Scientist: The surface this binder covers is mostly one helix and nearby loops of type II secretion system protein G from Methylophaga.

The target sequence is: MLSIIFIAFINNYDTTDTKLTAQENVLRHELIVMRSAITQYHSVMNTYPHSLEQLVDTGYLRHIPVDPITNSHETWELIRHAETDEVISDVRSGSRLMSSKGTPYSDW

The starting minibinder, 91 residues long, is: SEEEEIEELVEEFIELLKLIESDDAMVKSFKSQYKILEKKNKKNVPQVIALIRPYVDEYLKDDDLTPEKRKELDKFDKKLQKMEERYKKNQ

Here is the predicted structure of the unmutated complex.
């Protein structure tokens, strides 16, 4: 006969893993969309955008998404071009936490 | 024609997204971004490639794809590379 405590413990772990996997999928999705917006901007304008806000203002991005790991839209790490430090070429999560796959979210 | 080439590429990419993803969230995101190209009057092959390439690059990094999904991804990427080369040389 399984104890109620043991069953509750197993269910809690399963629920937590499902929520984390869903958050990680959202992060992947958001990174793809932002990266595609950067690439589209560059292809049209022949220069990179200087901010995520510029992508929104020019209509390449509907809004700056919330990073599901940090729960903030203000923690995105902007990767700037070394030779022209006014523009961004990539975006990453600002979280230093380790993902379920054993890689830091900031390396995605 | 260029329009027909774009329509074929987009249809193939949407089918690839449906194969890889378990829901339609990424298809909806792609369609939304594709509509932006139409609104900006920038629907041409280089711009459609620029939209698609980041999606493909991210999926190529995904270690969890089944062999069947990986095969279709690699096939699409090879087609995309050929198109990128053709339009790069025309500059």

How do they meet?

Colleague: The binder's second and third helices lie against the target helix spanning Arg28 to Val44, and also reach target Tyr60 and Arg62. All structures and binding changes here are computed, with no measurement to confirm them.

Scientist: In the first trial, which direction does binding move with the binder mutations Gln33→Met and Tyr59→Ala?

Colleague: Sharply downward, in the prediction. Binder Gln33, on helix 2, hydrogen-bonds to the backbone of target Val33, while binder Tyr59, on helix 3, grazes target Arg28. The variant cannot be placed reliably, and neither mutation can be singled out.

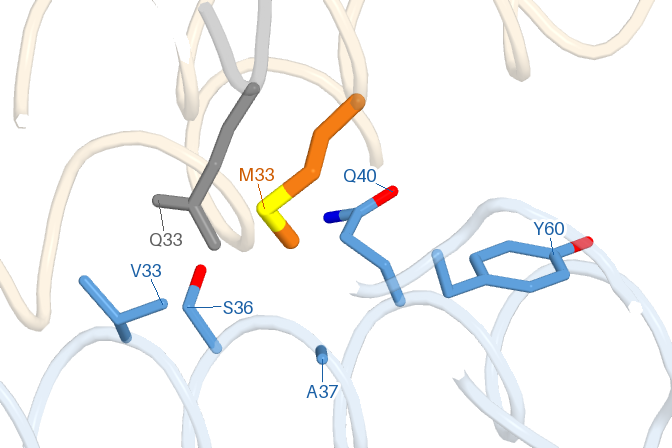
Gln33→Met, with the old side chain gray, the new one orange, and target Val33, Ser36, Ala37, Gln40 and Tyr60 blue. Only one of the repeated predictions is pictured each time, with dashes for its possible hydrogen bonds; the text counts only contacts that most of the models share.

Scientist: Would Gln47→Ile with Asp64→Glu be expected to raise or lower binding?

Colleague: Neither, most likely. On helix 3, isoleucine gives up glutamine's hydrogen bonds to target Ser43 but still rests against Ser43 and Val44. The loop glutamate preserves the salt bridge to target Lys101.

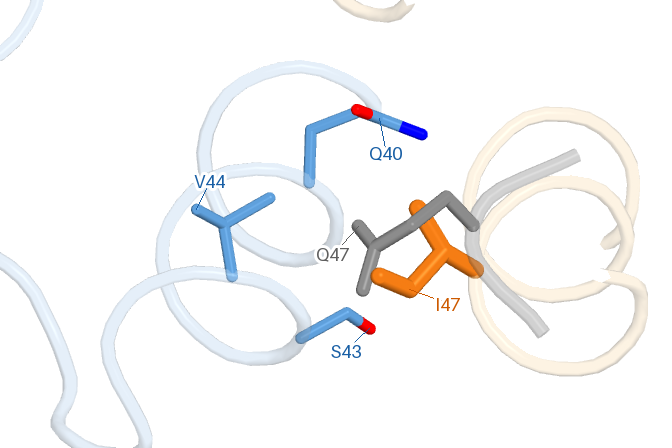
Gln47→Ile beside target Gln40, Ser43 and Val44.

Scientist: Should I prioritize Gln33→Phe?

Colleague: No, predicted binding falls. The ring lies against target Ser36, Ala37 and Gln40, but the bond to target Val33 goes, as do hydrogen bonds from binder Ser32 and Lys40. The added packing may not repay those polar losses.

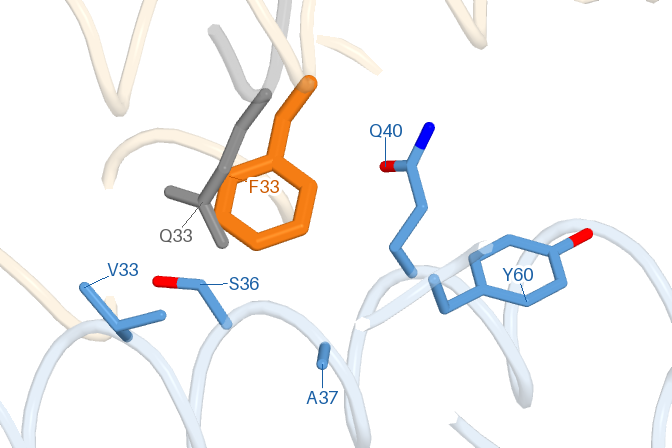
Gln33→Phe among target Val33, Ser36, Ala37 and Gln40.

Scientist: I'm tempted to drop Asp62→Glu. Would I miss a better binder?

Colleague: No, it is predicted to bind about the same. The longer loop side chain turns a glancing contact with target Arg28 into a salt bridge, without evident benefit.

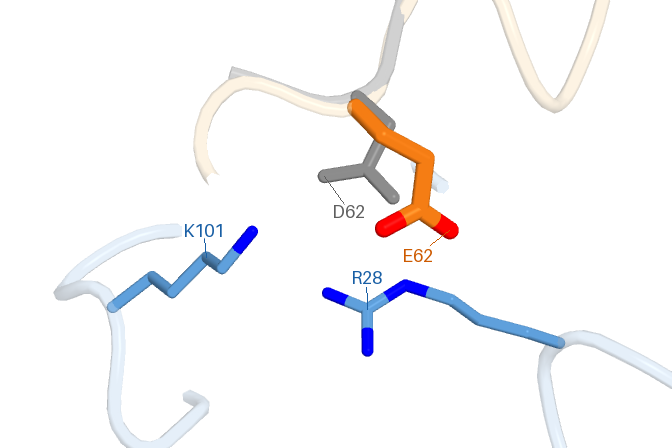
Asp62→Glu near target Arg28 and Lys101.

Scientist: Is Ser29→Trp predicted to improve on the running best, still the starting design?

Colleague: Yes, and it is carried forward. Serine on helix 2 hardly reaches target Val33, whereas tryptophan fits against target Val33, Leu61 and Arg62 and hydrogen-bonds to Ser36. Binder Gln33 also switches its bonding to target Ser36 and Gln40. The large ring probably fills space that serine leaves empty.

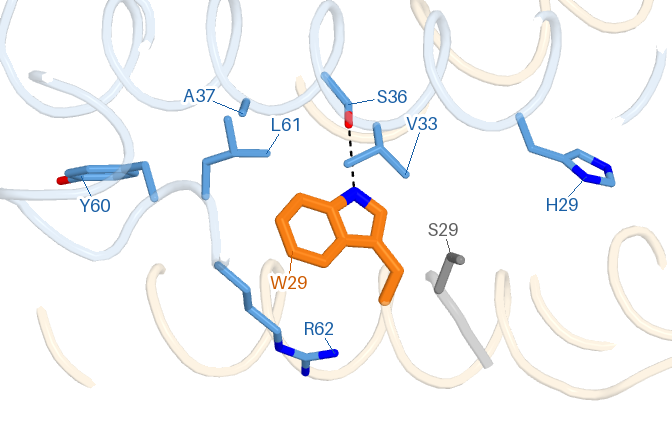
Ser29→Trp among target Val33, Ser36, Leu61 and Arg62.

Scientist: With that tryptophan in place, which way does Glu58→Tyr move binding?

Colleague: Far downward, as modelled. On helix 3, glutamate touches target Ile32 and forms a salt bridge with Arg35. Tyrosine keeps Ile32 but trades Arg35 for Arg28. Binder Trp29 also loses target Ser36 and Leu61, so the cost may extend beyond the mutated site.

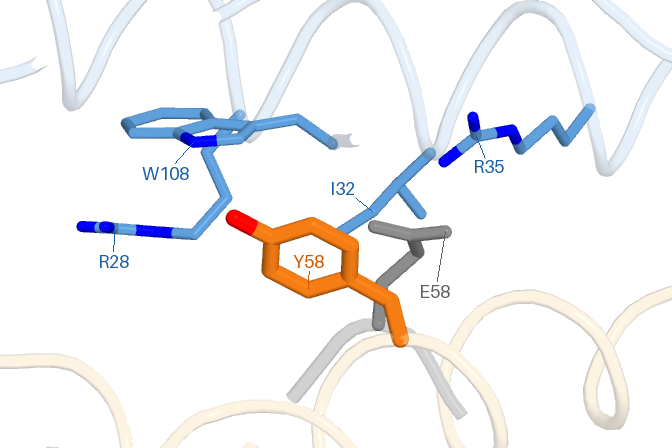
Glu58→Tyr near target Arg28, Ile32 and Arg35.

Scientist: Would Leu51→Met raise or lower binding?

Colleague: It is expected to leave it unchanged. This helix 3 position loosens its contact with target Gln40, suggesting that close packing here matters little.

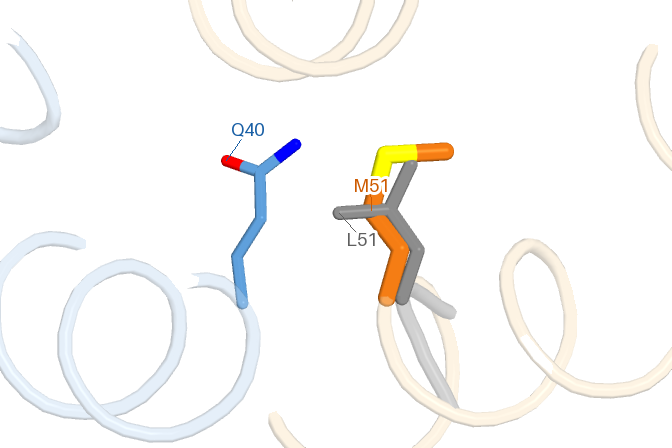
Leu51→Met beside target Gln40.

Scientist: Does Glu58→Lys deserve priority?

Colleague: No, computed binding falls steeply. No dependable bound arrangement emerges. A positive charge replaces the partner of target Arg35, with Arg28 also nearby, so repulsion is a plausible cause.

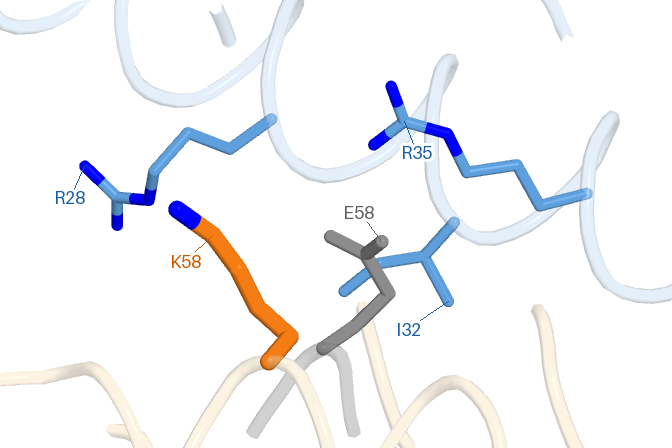
Glu58→Lys near target Arg28, Ile32 and Arg35.

Scientist: Would dropping Leu37→Arg mean missing a better binder?

Colleague: No, the prediction is about level. Leucine on helix 2 only brushes target Gln40, while arginine rests on target Tyr60 and hydrogen-bonds to it. The binder shifts, however, and its Trp29 exchanges some partners, perhaps offsetting that gain.

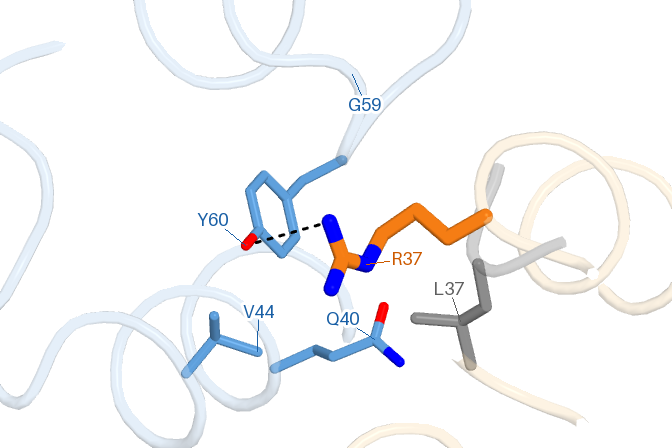
Leu37→Arg near target Gln40 and Tyr60, with the old binder laid onto the new pose.

Scientist: Is Met26→Leu with Asp62→Glu a predicted improvement?

Colleague: No, a large step backward. Leucine on helix 2 retains methionine's contacts with target His29 and Ile32, and glutamate pairs with target Arg28 and Lys101, but binder Gln33 loses its bonds to target Ser36. Asp62→Glu alone is neutral in the starting design, which casts suspicion on leucine without isolating it.

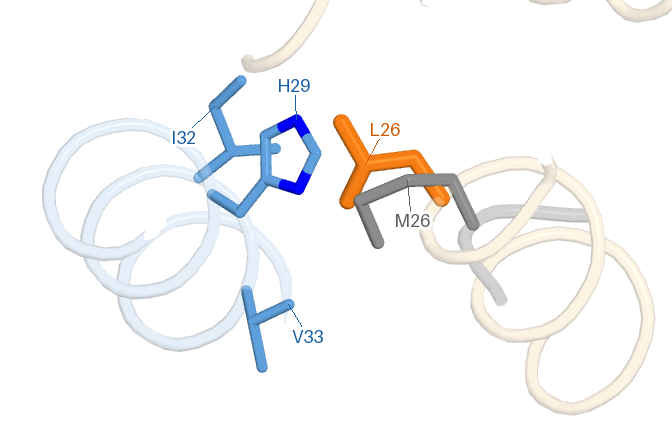
Met26→Leu beside target His29, Ile32 and Val33.

Scientist: Where does binding go with Glu58→Phe?

Colleague: Nowhere; the prediction stays flat. The salt bridge to target Arg35 disappears, but the ring covers target Arg28, Leu31 and Ile32, and binder Asp62 pairs with that Arg28, possibly compensating. The contacts don't clearly explain why tyrosine fares so differently.

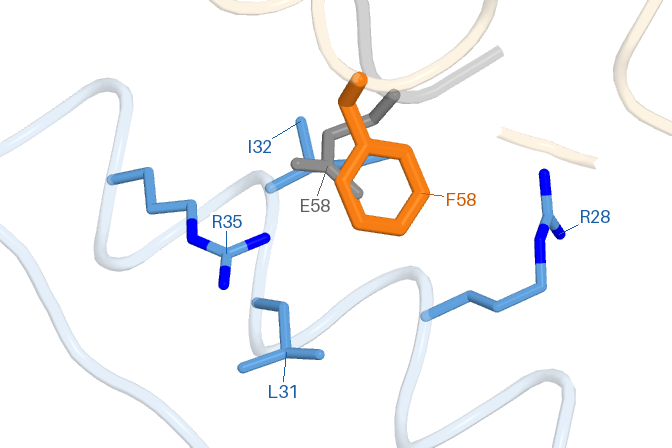
Glu58→Phe among target Arg28, Leu31, Ile32 and Arg35.

Scientist: Relative to the running best, would Ala25→Ser with Ile36→Met raise or lower binding?

Colleague: Raise it, by the prediction, and both helix 2 mutations are kept. Binder position 25 has no stable target contact either way, and methionine touches target Gln40 and Tyr60 just as isoleucine does. Its flexible chain may fit better, and binder Glu58 and Asp62 gain bonds to target Arg28, but neither mutation can take sole credit.

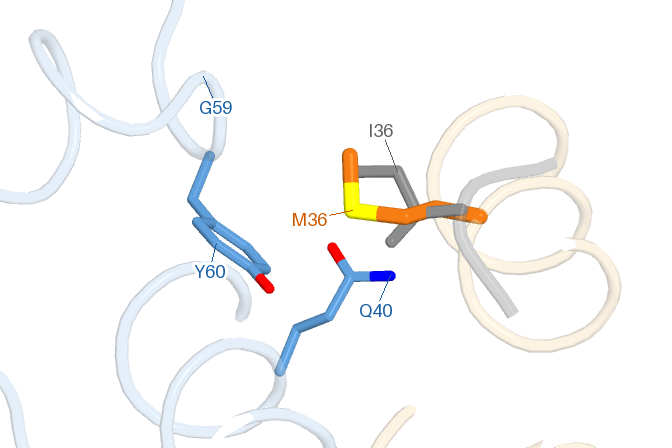
Ile36→Met beside target Gln40, Gly59 and Tyr60.

Scientist: Should I prioritize Lys61→Leu with Asp64→Lys?

Colleague: No, modelled binding drops greatly. Leucine removes a helix 3 positive charge near target Arg35. The new loop lysine pairs with target Glu24 but forfeits aspartate's bridge to Lys101, and binder Asp62 loses its bridge to target Arg28. Those losses may outweigh any relief from repulsion.

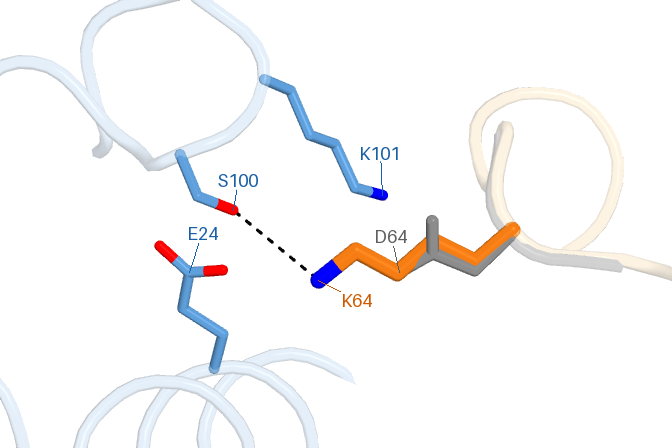
Asp64→Lys near target Glu24, Ser100 and Lys101.

Scientist: If I drop Gln33→Asp with Glu58→Arg, do I miss a better binder?

Colleague: No, predicted binding declines severely. In the running best, binder Gln33 bonds to target Ser36 and Gln40, and binder Glu58 bridges target Arg28 and Arg35. The variant has no trustworthy placement. Repulsion between arginines would fit, though aspartate may contribute.

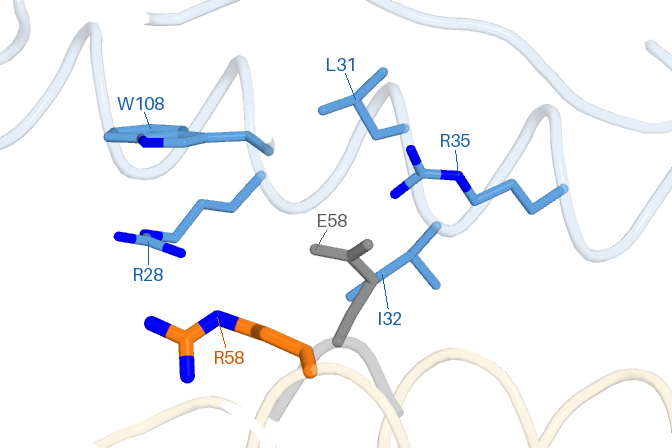
Glu58→Arg near target Arg28, Ile32 and Arg35.

Scientist: Is Met36→His with Lys42→Leu predicted to be an improvement?

Colleague: No, a step backward. Histidine keeps target Tyr60 and bonds to the backbone of Gly59, but leaves Gln40. The loop leucine touches target Val44, as lysine does. Binder Trp29 and Gln33 both lose hydrogen bonds to target Ser36, which may explain the pair's decline.

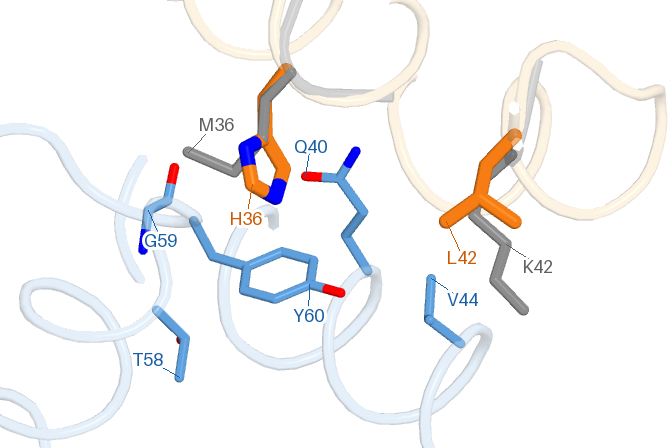
Met36→His and Lys42→Leu near target Gln40, Val44, Gly59 and Tyr60, with the old binder laid onto the new pose.

Scientist: Which direction does Glu58→Phe move binding now that the binder carries Ser25 and Met36?

Colleague: Downward, in this prediction. The ring again meets target Arg28, Leu31 and Ile32, but the glutamate it replaces now bridges both Arg28 and Arg35, so there may be more to lose. Binder Met36 also slips off target Gln40.

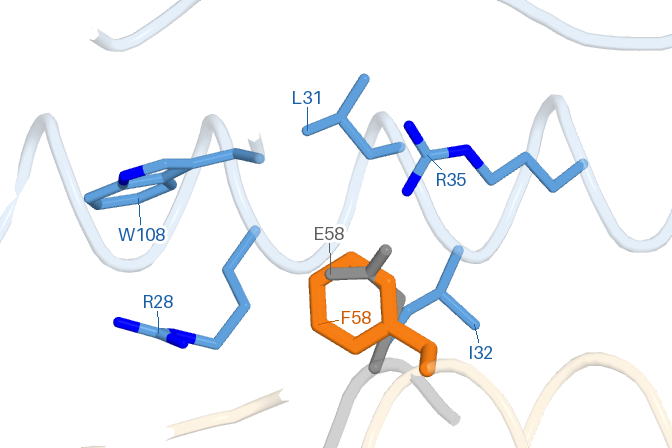
Glu58→Phe among target Arg28, Leu31, Ile32, Arg35 and Trp108.

Scientist: Would Pro54→Val be expected to raise or lower binding?

Colleague: Raise it, most likely, and it joins the running best. Both residues sit against target Arg35, Ser36 and Thr39, so the contacts don't explain the gain. Valine may steady helix 3 by supplying the backbone hydrogen bond donor that proline lacks.

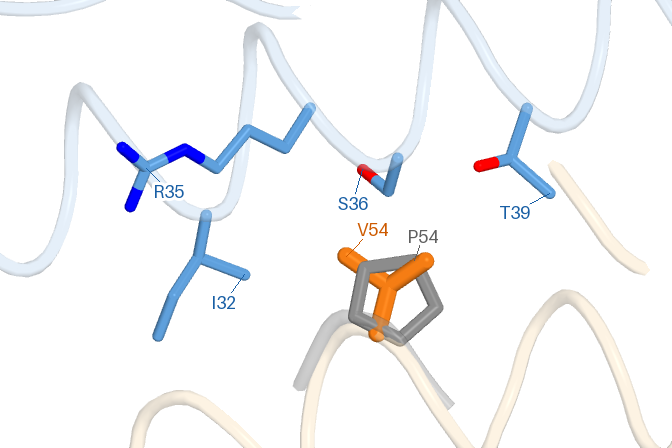
Pro54→Val beside target Arg35, Ser36 and Thr39.

Scientist: Is Glu58→Val one to prioritize?

Colleague: Not particularly; computed binding is about unchanged. Valine gives up the bridge to target Arg35 and touches Arg28 and Ile32. Binder Lys61 leaves that Arg35 for target Asp107 and Trp108, perhaps balancing the loss. Glutamate stays.

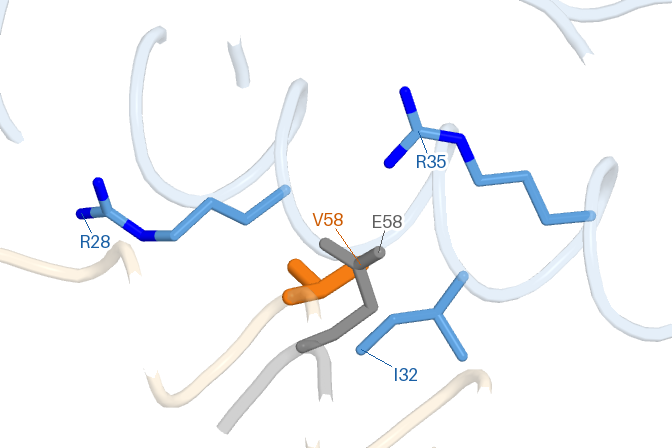
Glu58→Val near target Arg28, Ile32 and Arg35.

Scientist: I'm tempted to drop Glu21→Phe with Glu58→Leu. Would I miss anything better?

Colleague: No, expected binding declines sharply. Binder Glu21, in a loop, hydrogen-bonds to target His29, whereas phenylalanine finds no lasting contact. Leucine reaches target Arg28, Leu31, Ile32 and Trp108 but cannot pair with Arg35. Losing both polar links may be costly, though their shares are unknown.

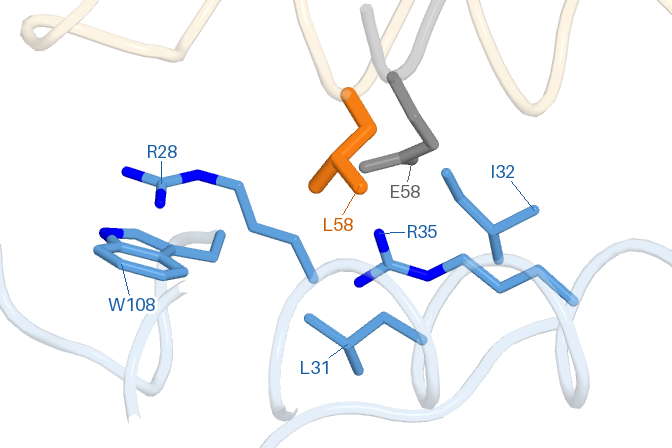
Glu58→Leu among target Arg28, Leu31, Ile32, Arg35 and Trp108.

Scientist: Which design comes out best overall?

Colleague: The one carrying Ala25→Ser, Ser29→Trp, Ile36→Met and Pro54→Val, which is predicted to bind far better than the start and has a confidently modelled interface.

Its sequence is: SEEEEIEELVEEFIELLKLIESDDSMVKWFKSQYKMLEKKNKKNVPQVIALIRVYVDEYLKDDDLTPEKRKELDKFDKKLQKMEERYKKNQ

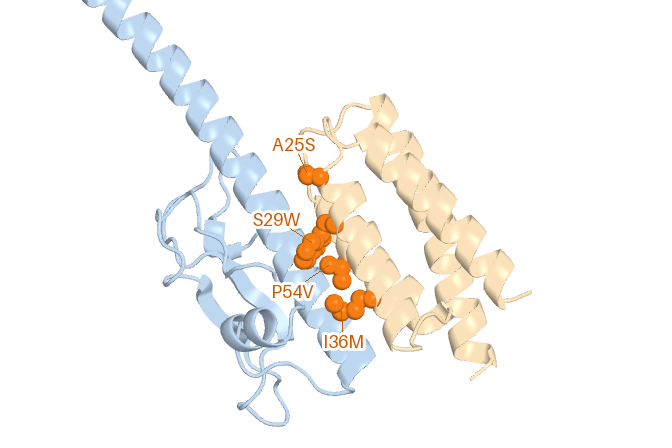
The whole final complex, with the target pale blue, the binder pale orange and the side chains that differ from the start as orange spheres.

Scientist: So what does this target want from a binder?

Colleague: On binder helix 2, the predictions favor tryptophan at 29 against target Val33, Leu61 and Arg62, and glutamine at 33 to hydrogen-bond with target Ser36 and Gln40. Methionine at 36, over target Tyr60, is favored together with serine at 25, and methionine at 26 seems worth keeping.

On helix 3, they favor valine over proline at 54, and glutamate at 58 beside target Arg35. Valine or phenylalanine can match that glutamate in some designs, but neither beats it. Binder loop residues Glu21 and Asp64, facing target His29 and Lys101, also look worth retaining, though that evidence comes from paired mutations.

The predictions argue against a positive charge or tyrosine at binder position 58, against phenylalanine at 33, and against assuming that an extra contact means tighter binding.